The problem at this site is to cover prolines and other nonpolar side chains without stranding the polar backbone and charged groups among them. The target is an AMP-binding enzyme from Mycetohabitans, possibly just one domain of it, and the binder is a nanobody. All structures and binding effects here are computed, not measured in a laboratory.

Target: MDEIESCLATHPELTACAVVSSGSDGNTTITAFVVARDAPICPTDLSRFCYHRLARYMVPDQFRYLPDLPRTSTGKTHYQLLERQCDAKPD

Starting nanobody: QVQLQESGGGLVQPGGSLRLSCAASGSTSSIEWMGWYRQAPGKQRELVAAISRDGFILYADSVKGRFTISRDNAKNTVYLQMNSLKPEDTAVYYCTAIDDKYYRNYWGQGTQVTVSS

Here is the predicted structure of the unmutated complex.
Amino acid sequence: MDEIESCLATHPELTACAVVSSGSDGNTTITAFVVARDAPICPTDLSRFCYHRLARYMVPDQFRYLPDLPRTSTGKTHYQLLERQCDAKPD
Amino acid sequence: QVQLQESGGGLVQPGGSLRLSCAASGSTSSIEWMGWYRQAPGKQRELVAAISRDGFILYADSVKGRFTISRDNAKNTVYLQMNSLKPEDTAVYYCTAIDDKYYRNYWGQGTQVTVSS
């Protein structure tokens, strides 16, 4: 996860990111939560950016845009809250 | 296209309250996030509060417990109840909306909030 976040941190149109994984054995989904500097970027462009810089299995399956990353009381990124967003059932 | 219309700013004494409203019109069906940023003179714009379509809420630490964001999806309107206002809250407050289908970020014209005795 740190390699994916480090890659995305170099993207000139992103100001922040947090990467989480979700799902069960064999069906892991990698979701990147991103904060855009000006406007959201097409997920295809973000995937291409990652594809050129990371191993294929590390390229996120989804990109979700946030106005800012959620923070814990100590100011760290609130990964548990982001993971809950990925684990919610559609129905 | 989405248009944002803000209301509710003004001058208030410390400890007072204000309620901001922002109505979105136009192609609003794909707006995922609505909320407010603020910018004081000489400072960077910062997130104040935001709320997603399904009710996920973000607050800046400096406003937690004092500000409450809510959203009426039927009216495409977001509200910010600002209680216990401090001089530090003085800024231009900008309504914002994020459309995740067309990858657009929309901004209102801004409304001045001034907290002064």
């Amino acid at each position: 996860m740190d390699e994916i976040e480090s890659c995305l941190a170099t993207h000139p149109e992103l100001t922040a990111c947090a990467v989480v994984s979700s799902g069960s054995d064999g069906n892991t989904t990698i979701t990147a939560f991103v904060v855009a500097r000006d406007a959201p970027i097409c997920p295809t462009d973000l995937s291409r950016f990652c594809y050129h810089r990371l191993a294929r299995y590390m390229v996120p399956d989804q990109f979700r845009y946030l106005p800012d990353l959620p923070r814990t009381s100590t100011g760290k990124t609130h990964y548990q809250l982001l993971e809950r967003q990925c684990d919610a059932k559609p129905d | 296209q989405v248009q944002l219309q803000e209301s509710g700013g003004g001058l208030v004494q410390p400890g007072g309250s204000l309620r901001l409203s922002c109505a979105a019109s136009g192609s609003t069906s794909s707006i995922e996030w609505m909320g407010w940023y603020r910018q004081a003179p000489g400072k960077q714009r910062e997130l104040v509060a935001a709320i997603s379509r399904d009710g996920f809420i973000l607050y800046a630490d400096s406003v937690k417990g004092r500000f409450t964001i809510s959203r009426d999806n039927a009216k495409n309107t977001v509200y910010l109840q600002m209680n216990s206002l401090k001089p530090e809250d003085t800024a231009v407050y900008y309504c914002t909306a994020i459309d995740d289908k067309y990858y657009r970020n929309y901004w209102g014209q801004g409304t001045q909030v001034t907290v002064s005795s």

Numbering runs sequentially along each chain, not by an antibody scheme. Replacements are always in the binder, and each round builds on the baseline, the best design so far. At the start, binder W33, A50, L58 and I98 gather around target P67.

Round 1 tries F56Q+Y103W. F56, in CDR2, rests on target L81 and Q85, while Y103, in CDR3, covers target P40 through P43 and Y65. The variant is predicted to bind worse and is dropped. It has no reliable pose, so its contacts are unknown, but glutamine may give up nonpolar packing and tryptophan may be too bulky.

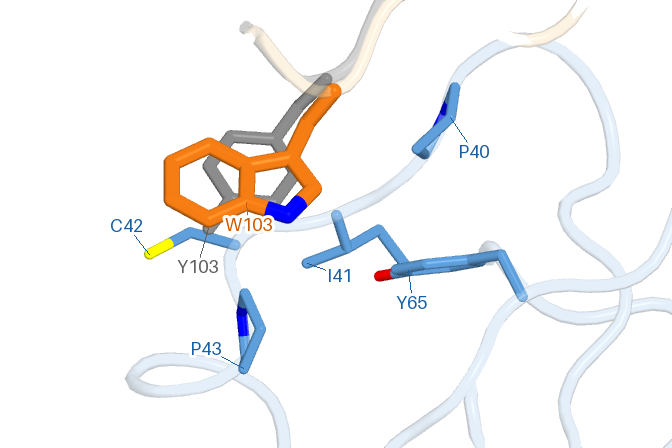
Y103W beside target P40, P43 and Y65, with the old side chain gray, the new one orange and target residues blue. Each close-up shows one of several predicted models, with close polar atoms joined by dashes; the description keeps to bonds found in a majority of the models.

Round 2 tries A50I+Y103K. A50, in CDR2, sits against target P67, and Y103 covers the same patch as before. The pair is expected to weaken binding and is discarded. No dependable structure emerges; isoleucine may crowd the proline, or lysine may bring charge to a largely nonpolar surface.

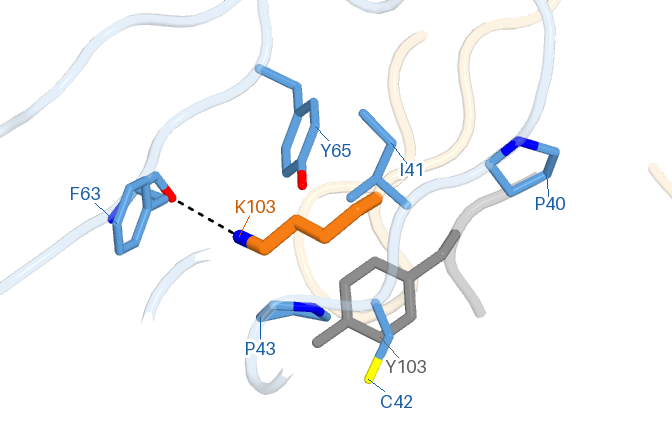
Y103K near target P43, F63 and Y65.

Round 3 makes I98Y+R104W in CDR3, where I98 touches target P67 and R104 grazes target P40. Introduce these and the prediction is a decline in binding, so the baseline stays. The pose is uncertain, though the loop may lack room for the added rings.

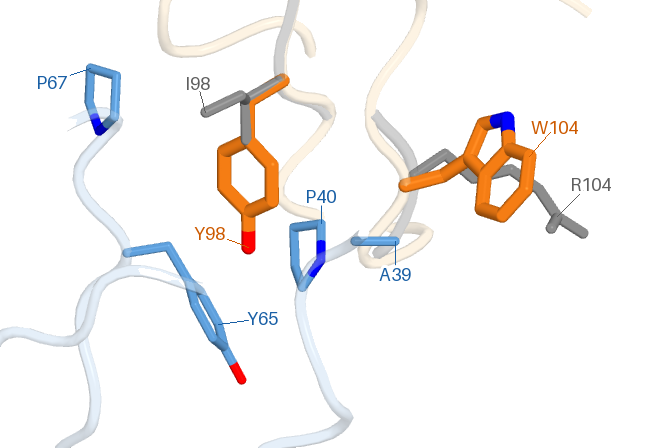
I98Y+R104W overlaid on the baseline pose, near target P40, Y65 and P67.

Round 4 makes K101Y+N105H, also in CDR3. K101 has no lasting target contact, and N105 hydrogen-bonds to the backbone of target D38. Predicted binding after the change: improved, making this the baseline. Y101 remains free, while H105 keeps the hydrogen bond and also leans on target A39. Binder L47 moves from target D68 to P67, F56 gains target L66 and I98 gains target Y65, although binder Y37 loses its bond to the target P67 backbone. Closer packing plausibly explains the gain, but neither replacement is tested alone.

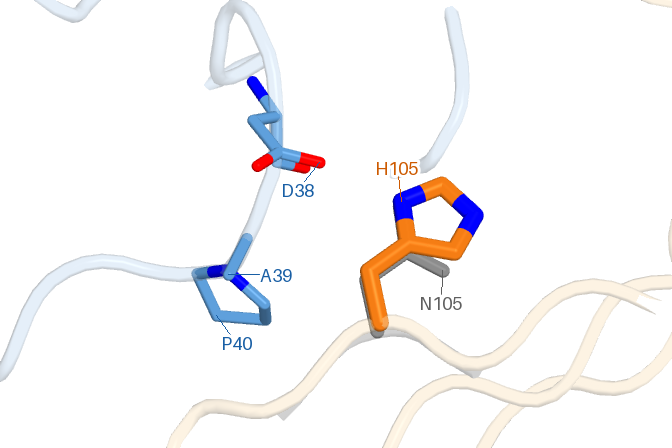
N105H beside target D38, A39 and P40.

Round 5 tries Y103F+H105F. Y103 lies along target P40 through P43, and H105 meets target D38 and A39. The variant is predicted to bind worse and is set aside. Its placement is unresolved. Phenylalanine cannot make the histidine's side-chain hydrogen bond, which may matter in this baseline's arrangement.

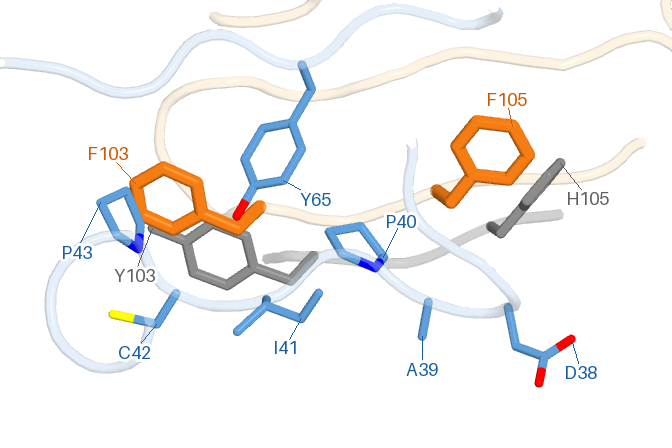
Y103F+H105F with target D38 through P43 and Y65.

Round 6 combines D54N+D100Y+H105N. D54, in CDR2, forms a salt bridge with target K89, D100 in CDR3 has no stable partner, and H105 touches target D38 and A39. The combination is expected to weaken binding and is not kept. Without a trustworthy model, the forfeited charge pair and the smaller side chain at 105 are only suspects.

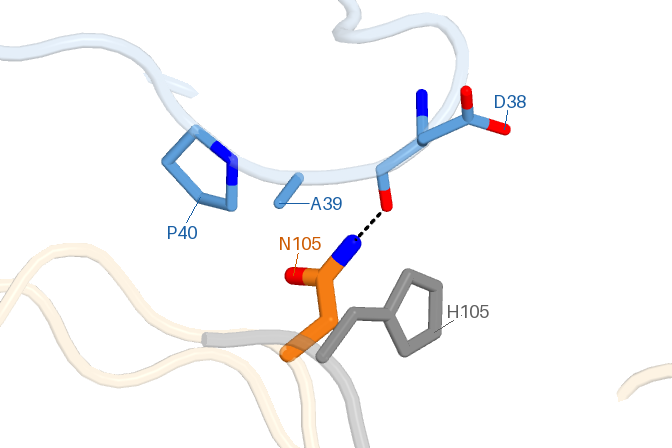
H105N near target D38, A39 and P40.

Round 7 combines F56T+L58E+R104M. F56 contacts target L66, L81 and Q85, its CDR2 neighbor L58 covers target P67 and P70, and R104 brushes target A39 and P40. Introduce all three and predicted binding falls steeply, leaving the baseline in place. No clear pose results. CDR2 probably suffers from losing hydrophobic surface and carrying a new negative charge near target D68.

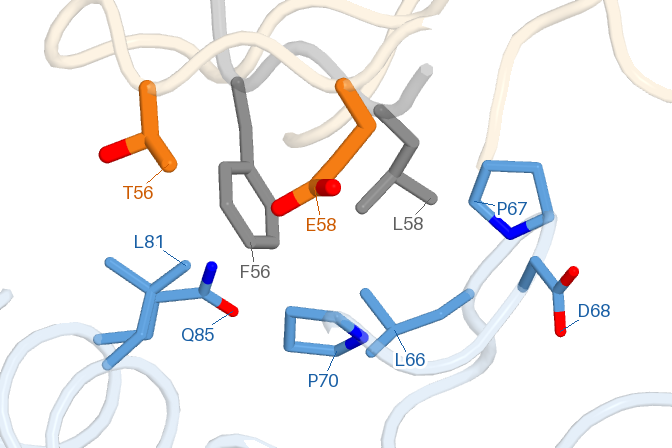
F56T and L58E near target P67, D68, P70 and L81.

Round 8 tries D99P+Y103F. D99, in CDR3, only skims target P40, while Y103 lies on target P40 through P43. Predicted binding after the change: greatly reduced, so it is dropped. The complex cannot be modelled reliably, but proline restricts the backbone and could distort the loop.

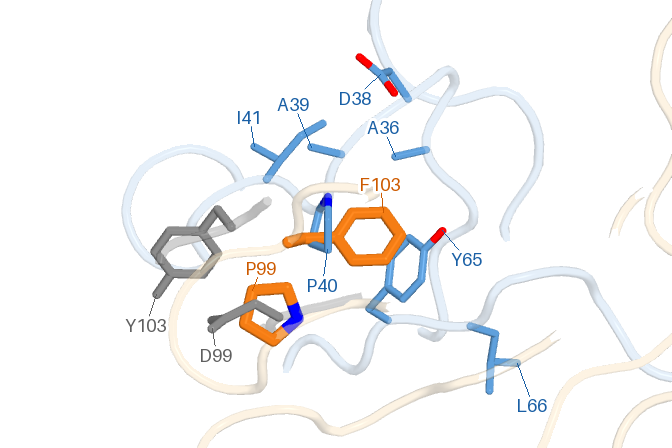
D99P+Y103F overlaid on the baseline pose, near target A39, P40, I41 and Y65.

Round 9 tries D99H+R104K. Both old residues lightly touch target P40, and R104 also reaches target A39. The variant is predicted to bind much worse and is discarded, with no settled pose. Such faint contacts do not explain the drop; these residues may instead help shape CDR3.

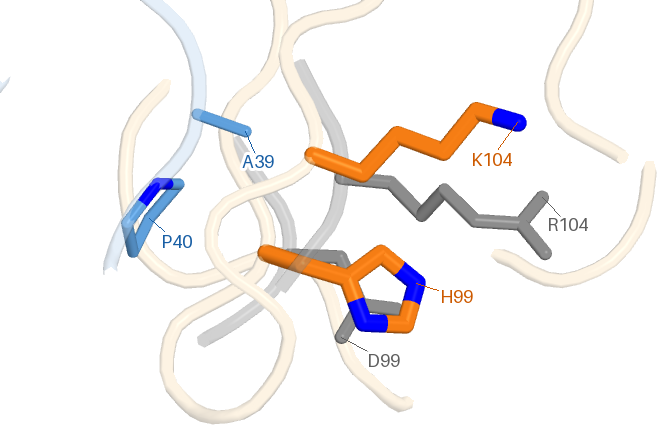
D99H+R104K overlaid on the baseline pose, beside target A39 and P40.

Round 10 combines F56Y+D100H+Y103F. F56 rests on target L66, L81 and Q85, D100 has no steady partner, and Y103 covers target P40 through P43. The combination is expected to improve binding greatly and becomes the baseline.

The binder shifts on the target. Y56 lies against target P70, H78 and L81 and hydrogen-bonds to the target R71 backbone, a bond phenylalanine's ring cannot offer. H100 contacts target F33, R64 and Q85, bonding to R64 through its own backbone and also to the backbone of target Y65. F103 settles among target V34, P43, L46, F63, R64 and Y65, a mostly nonpolar pocket. In CDR1, S29 gains a bond to target D91 and E32 to target Q85, while W33 loses its bond to target Y65. Since Y103F also appears in two weaker variants, the benefit probably depends on the combination and its new pose.

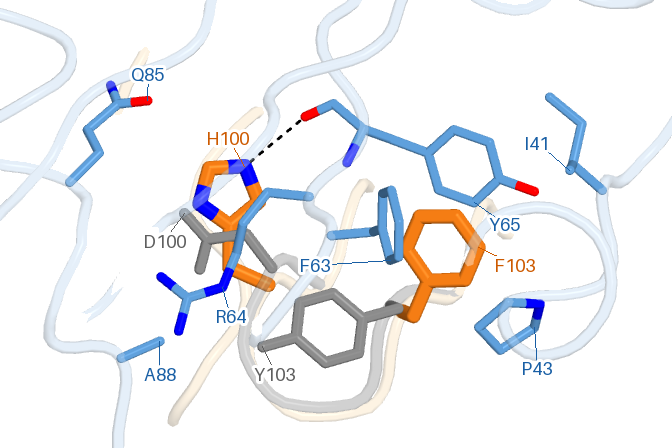
Y103F and D100H with the two binders superimposed, near target P43, F63, R64, Y65 and Q85.

Round 11 tries L58G+F103A. L58 now touches target D68, and F103 occupies the pocket. Introduce these and what you get is a large predicted decline in binding, so neither is kept. The new contacts are unknown, but both replacements remove nonpolar bulk and probably leave gaps.

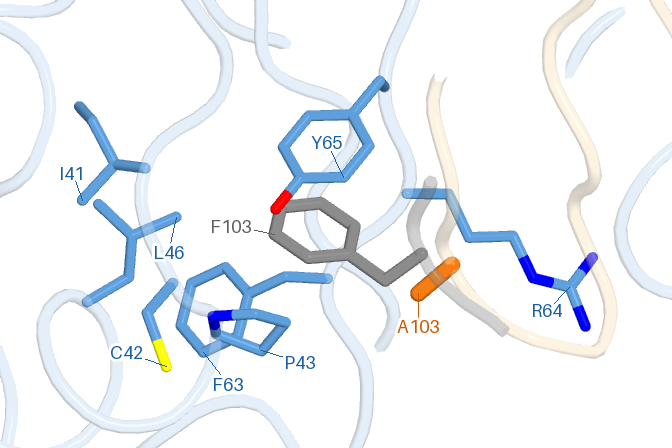
F103A among target P43, L46, F63 and Y65.

Round 12 tries S29I+Y101R. S29 hydrogen-bonds to target D91, and Y101 now rests on target A88, K89 and P90. Predicted binding after the change: sharply reduced, and the baseline holds. The pose is unreliable. Isoleucine lacks serine's hydroxyl, and arginine may be repelled by target K89.

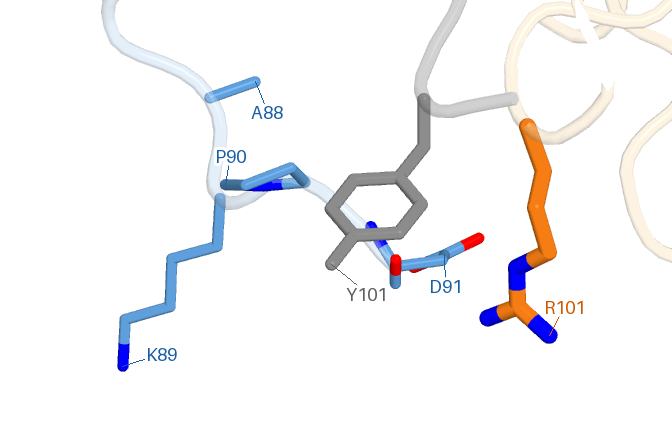
Y101R beside target A88 through D91.

Round 13 combines Y56F+Y101R+F103Y. Y56 bonds to the target R71 backbone, Y101 lies on target A88 through P90, and F103 fills the pocket. The variant is predicted to bind far worse and is dropped. No convincing structure is available, but it plausibly removes a hydroxyl that has a partner and buries one that has none, besides adding charge near target K89.

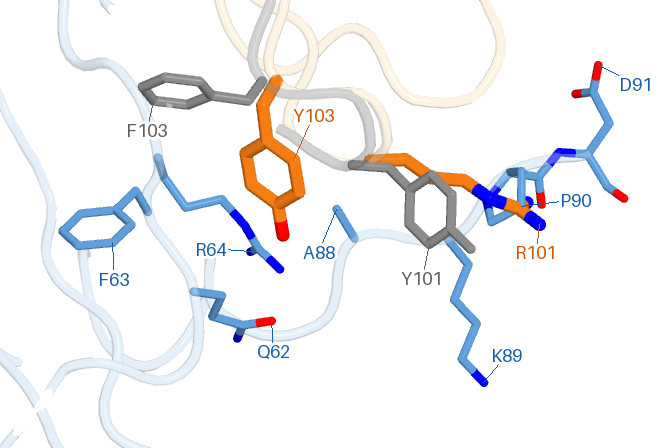
F103Y and Y101R overlaid on the baseline pose, near target F63, R64 and K89.

Round 14 tries D54E+F103I. D54 now pairs with target R84, and F103 sits against target F63, Y65 and their neighbors. The pair is expected to weaken binding greatly and is set aside, without a clear pose. Charge and nonpolar character are preserved, so shape is the likelier problem: a longer acid, or a branched chain replacing a flat ring.

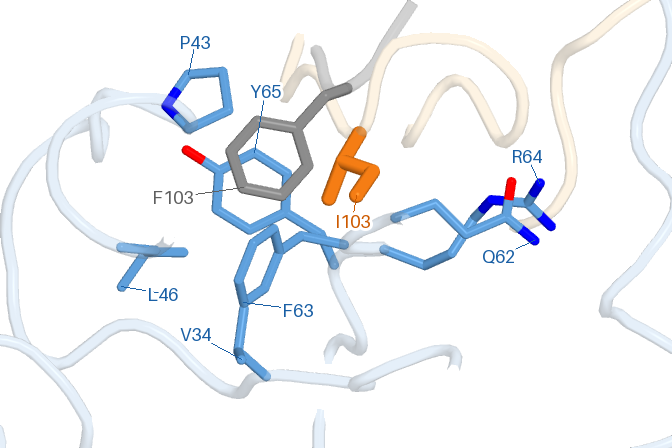
F103I overlaid on the baseline pose, among target V34, L46, F63 and Y65.

Round 15 tries Y101H+H105F. Y101 touches target A88 through P90, and H105 now lies against target Y65. Introduce these and the prediction is an improvement in binding, giving a new baseline. F105 contacts both target A39 and Y65, whereas H101 has no persistent partner and binder S29 loses its bond to the target D91 backbone. The added packing may outweigh those losses. Unlike in round 5, the histidine at 105 has no bond to target D38 to give up, which may explain the different result.

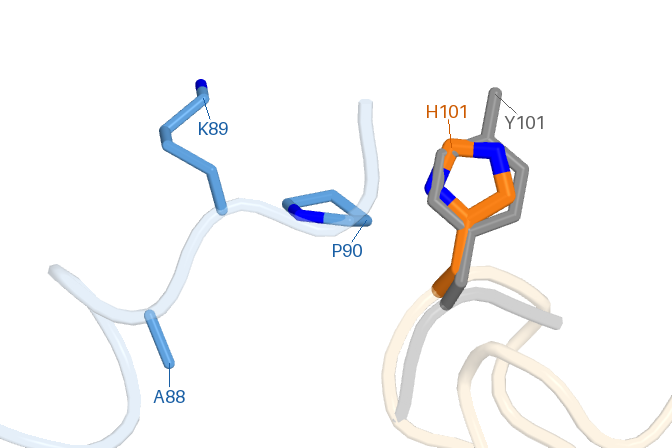
Y101H beside target A88, K89 and P90.

Round 16 tries F103Y+F105L. F103 is in the pocket, and F105 spans target A39 and Y65. Predicted binding after the change: much reduced, so it is not carried forward. The placement is uncertain; a hydroxyl may again suit the pocket poorly, and leucine offers less flat surface.

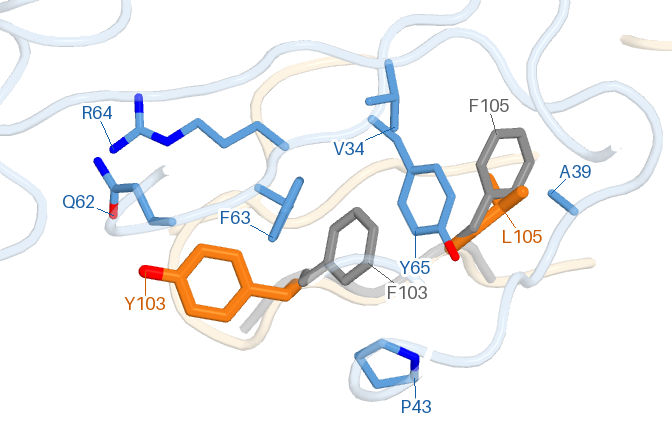
F103Y+F105L overlaid on the baseline pose, near target A39, P43, F63 and Y65.

Round 17 tries L58R+F103W. L58 covers target P67 and D68, and F103 has its usual pocket contacts. The variant is predicted to bind much worse and is discarded. No reliable pose shows arginine pairing with target D68, and tryptophan may overfill the pocket.

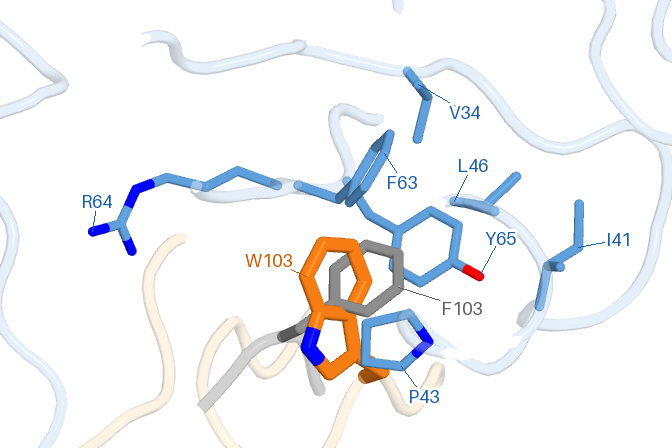
F103W among target V34, P43, L46, F63 and Y65.

Round 18 combines A50K+S52H+F103L. A50 touches target P67, S52 in CDR2 just brushes target Q85, and F103 fills the pocket. The combination is expected to weaken binding substantially and is dropped. Its contacts cannot be assigned, but larger side chains may crowd CDR2, and leucine may fill the pocket incompletely.

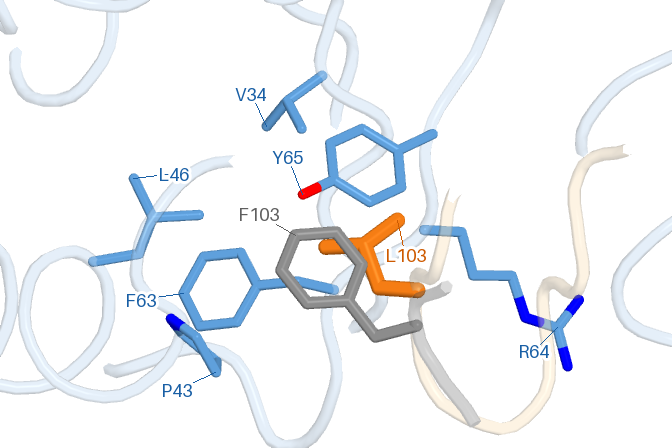
F103L overlaid on the baseline pose, among target V34, L46, F63 and Y65.

The best design is the round 15 baseline, F56Y+D100H+K101H+Y103F+N105F relative to the start. Its interface is confidently modelled, and it is predicted to bind far better than the starting nanobody.

Final nanobody: QVQLQESGGGLVQPGGSLRLSCAASGSTSSIEWMGWYRQAPGKQRELVAAISRDGYILYADSVKGRFTISRDNAKNTVYLQMNSLKPEDTAVYYCTAIDHHYFRFYWGQGTQVTVSS

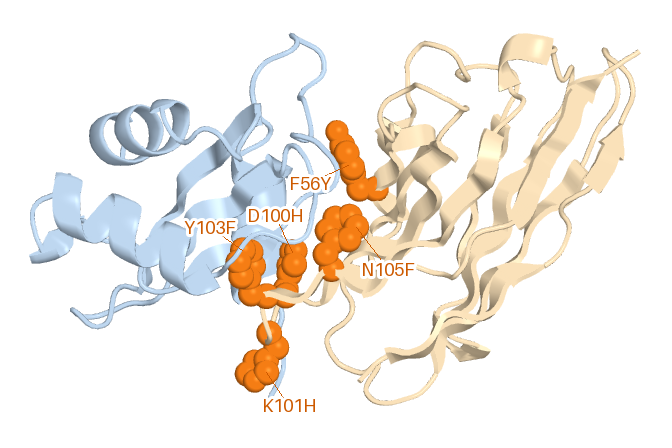
The whole final complex, with the target pale blue, the binder pale orange and side chains that differ from the start as orange spheres.

The predictions favor nonpolar packing around target Y65 and P67, anchored by hydrogen bonds to the target backbone. In CDR3, that means phenylalanine at 103 for the pocket, phenylalanine at 105 against target A39 and Y65, and histidine at 100 along target R64 and Y65. In CDR2, it means tyrosine at 56, whose ring can pack while its hydroxyl reaches the target R71 backbone. Binder W33, L47, A50, L58 and I98 enclose target P67, while binder D54 and E32 meet target R84 and Q85.

In this pose, the predictions disfavor anything smaller, larger or more polar than phenylalanine at 103, as well as bulk at 50, charge or glycine at 58, arginine at 101 and changes to D99 or R104. Every round changes several residues together, so these preferences are inferences, and a replacement that fares poorly in one pose can suit another.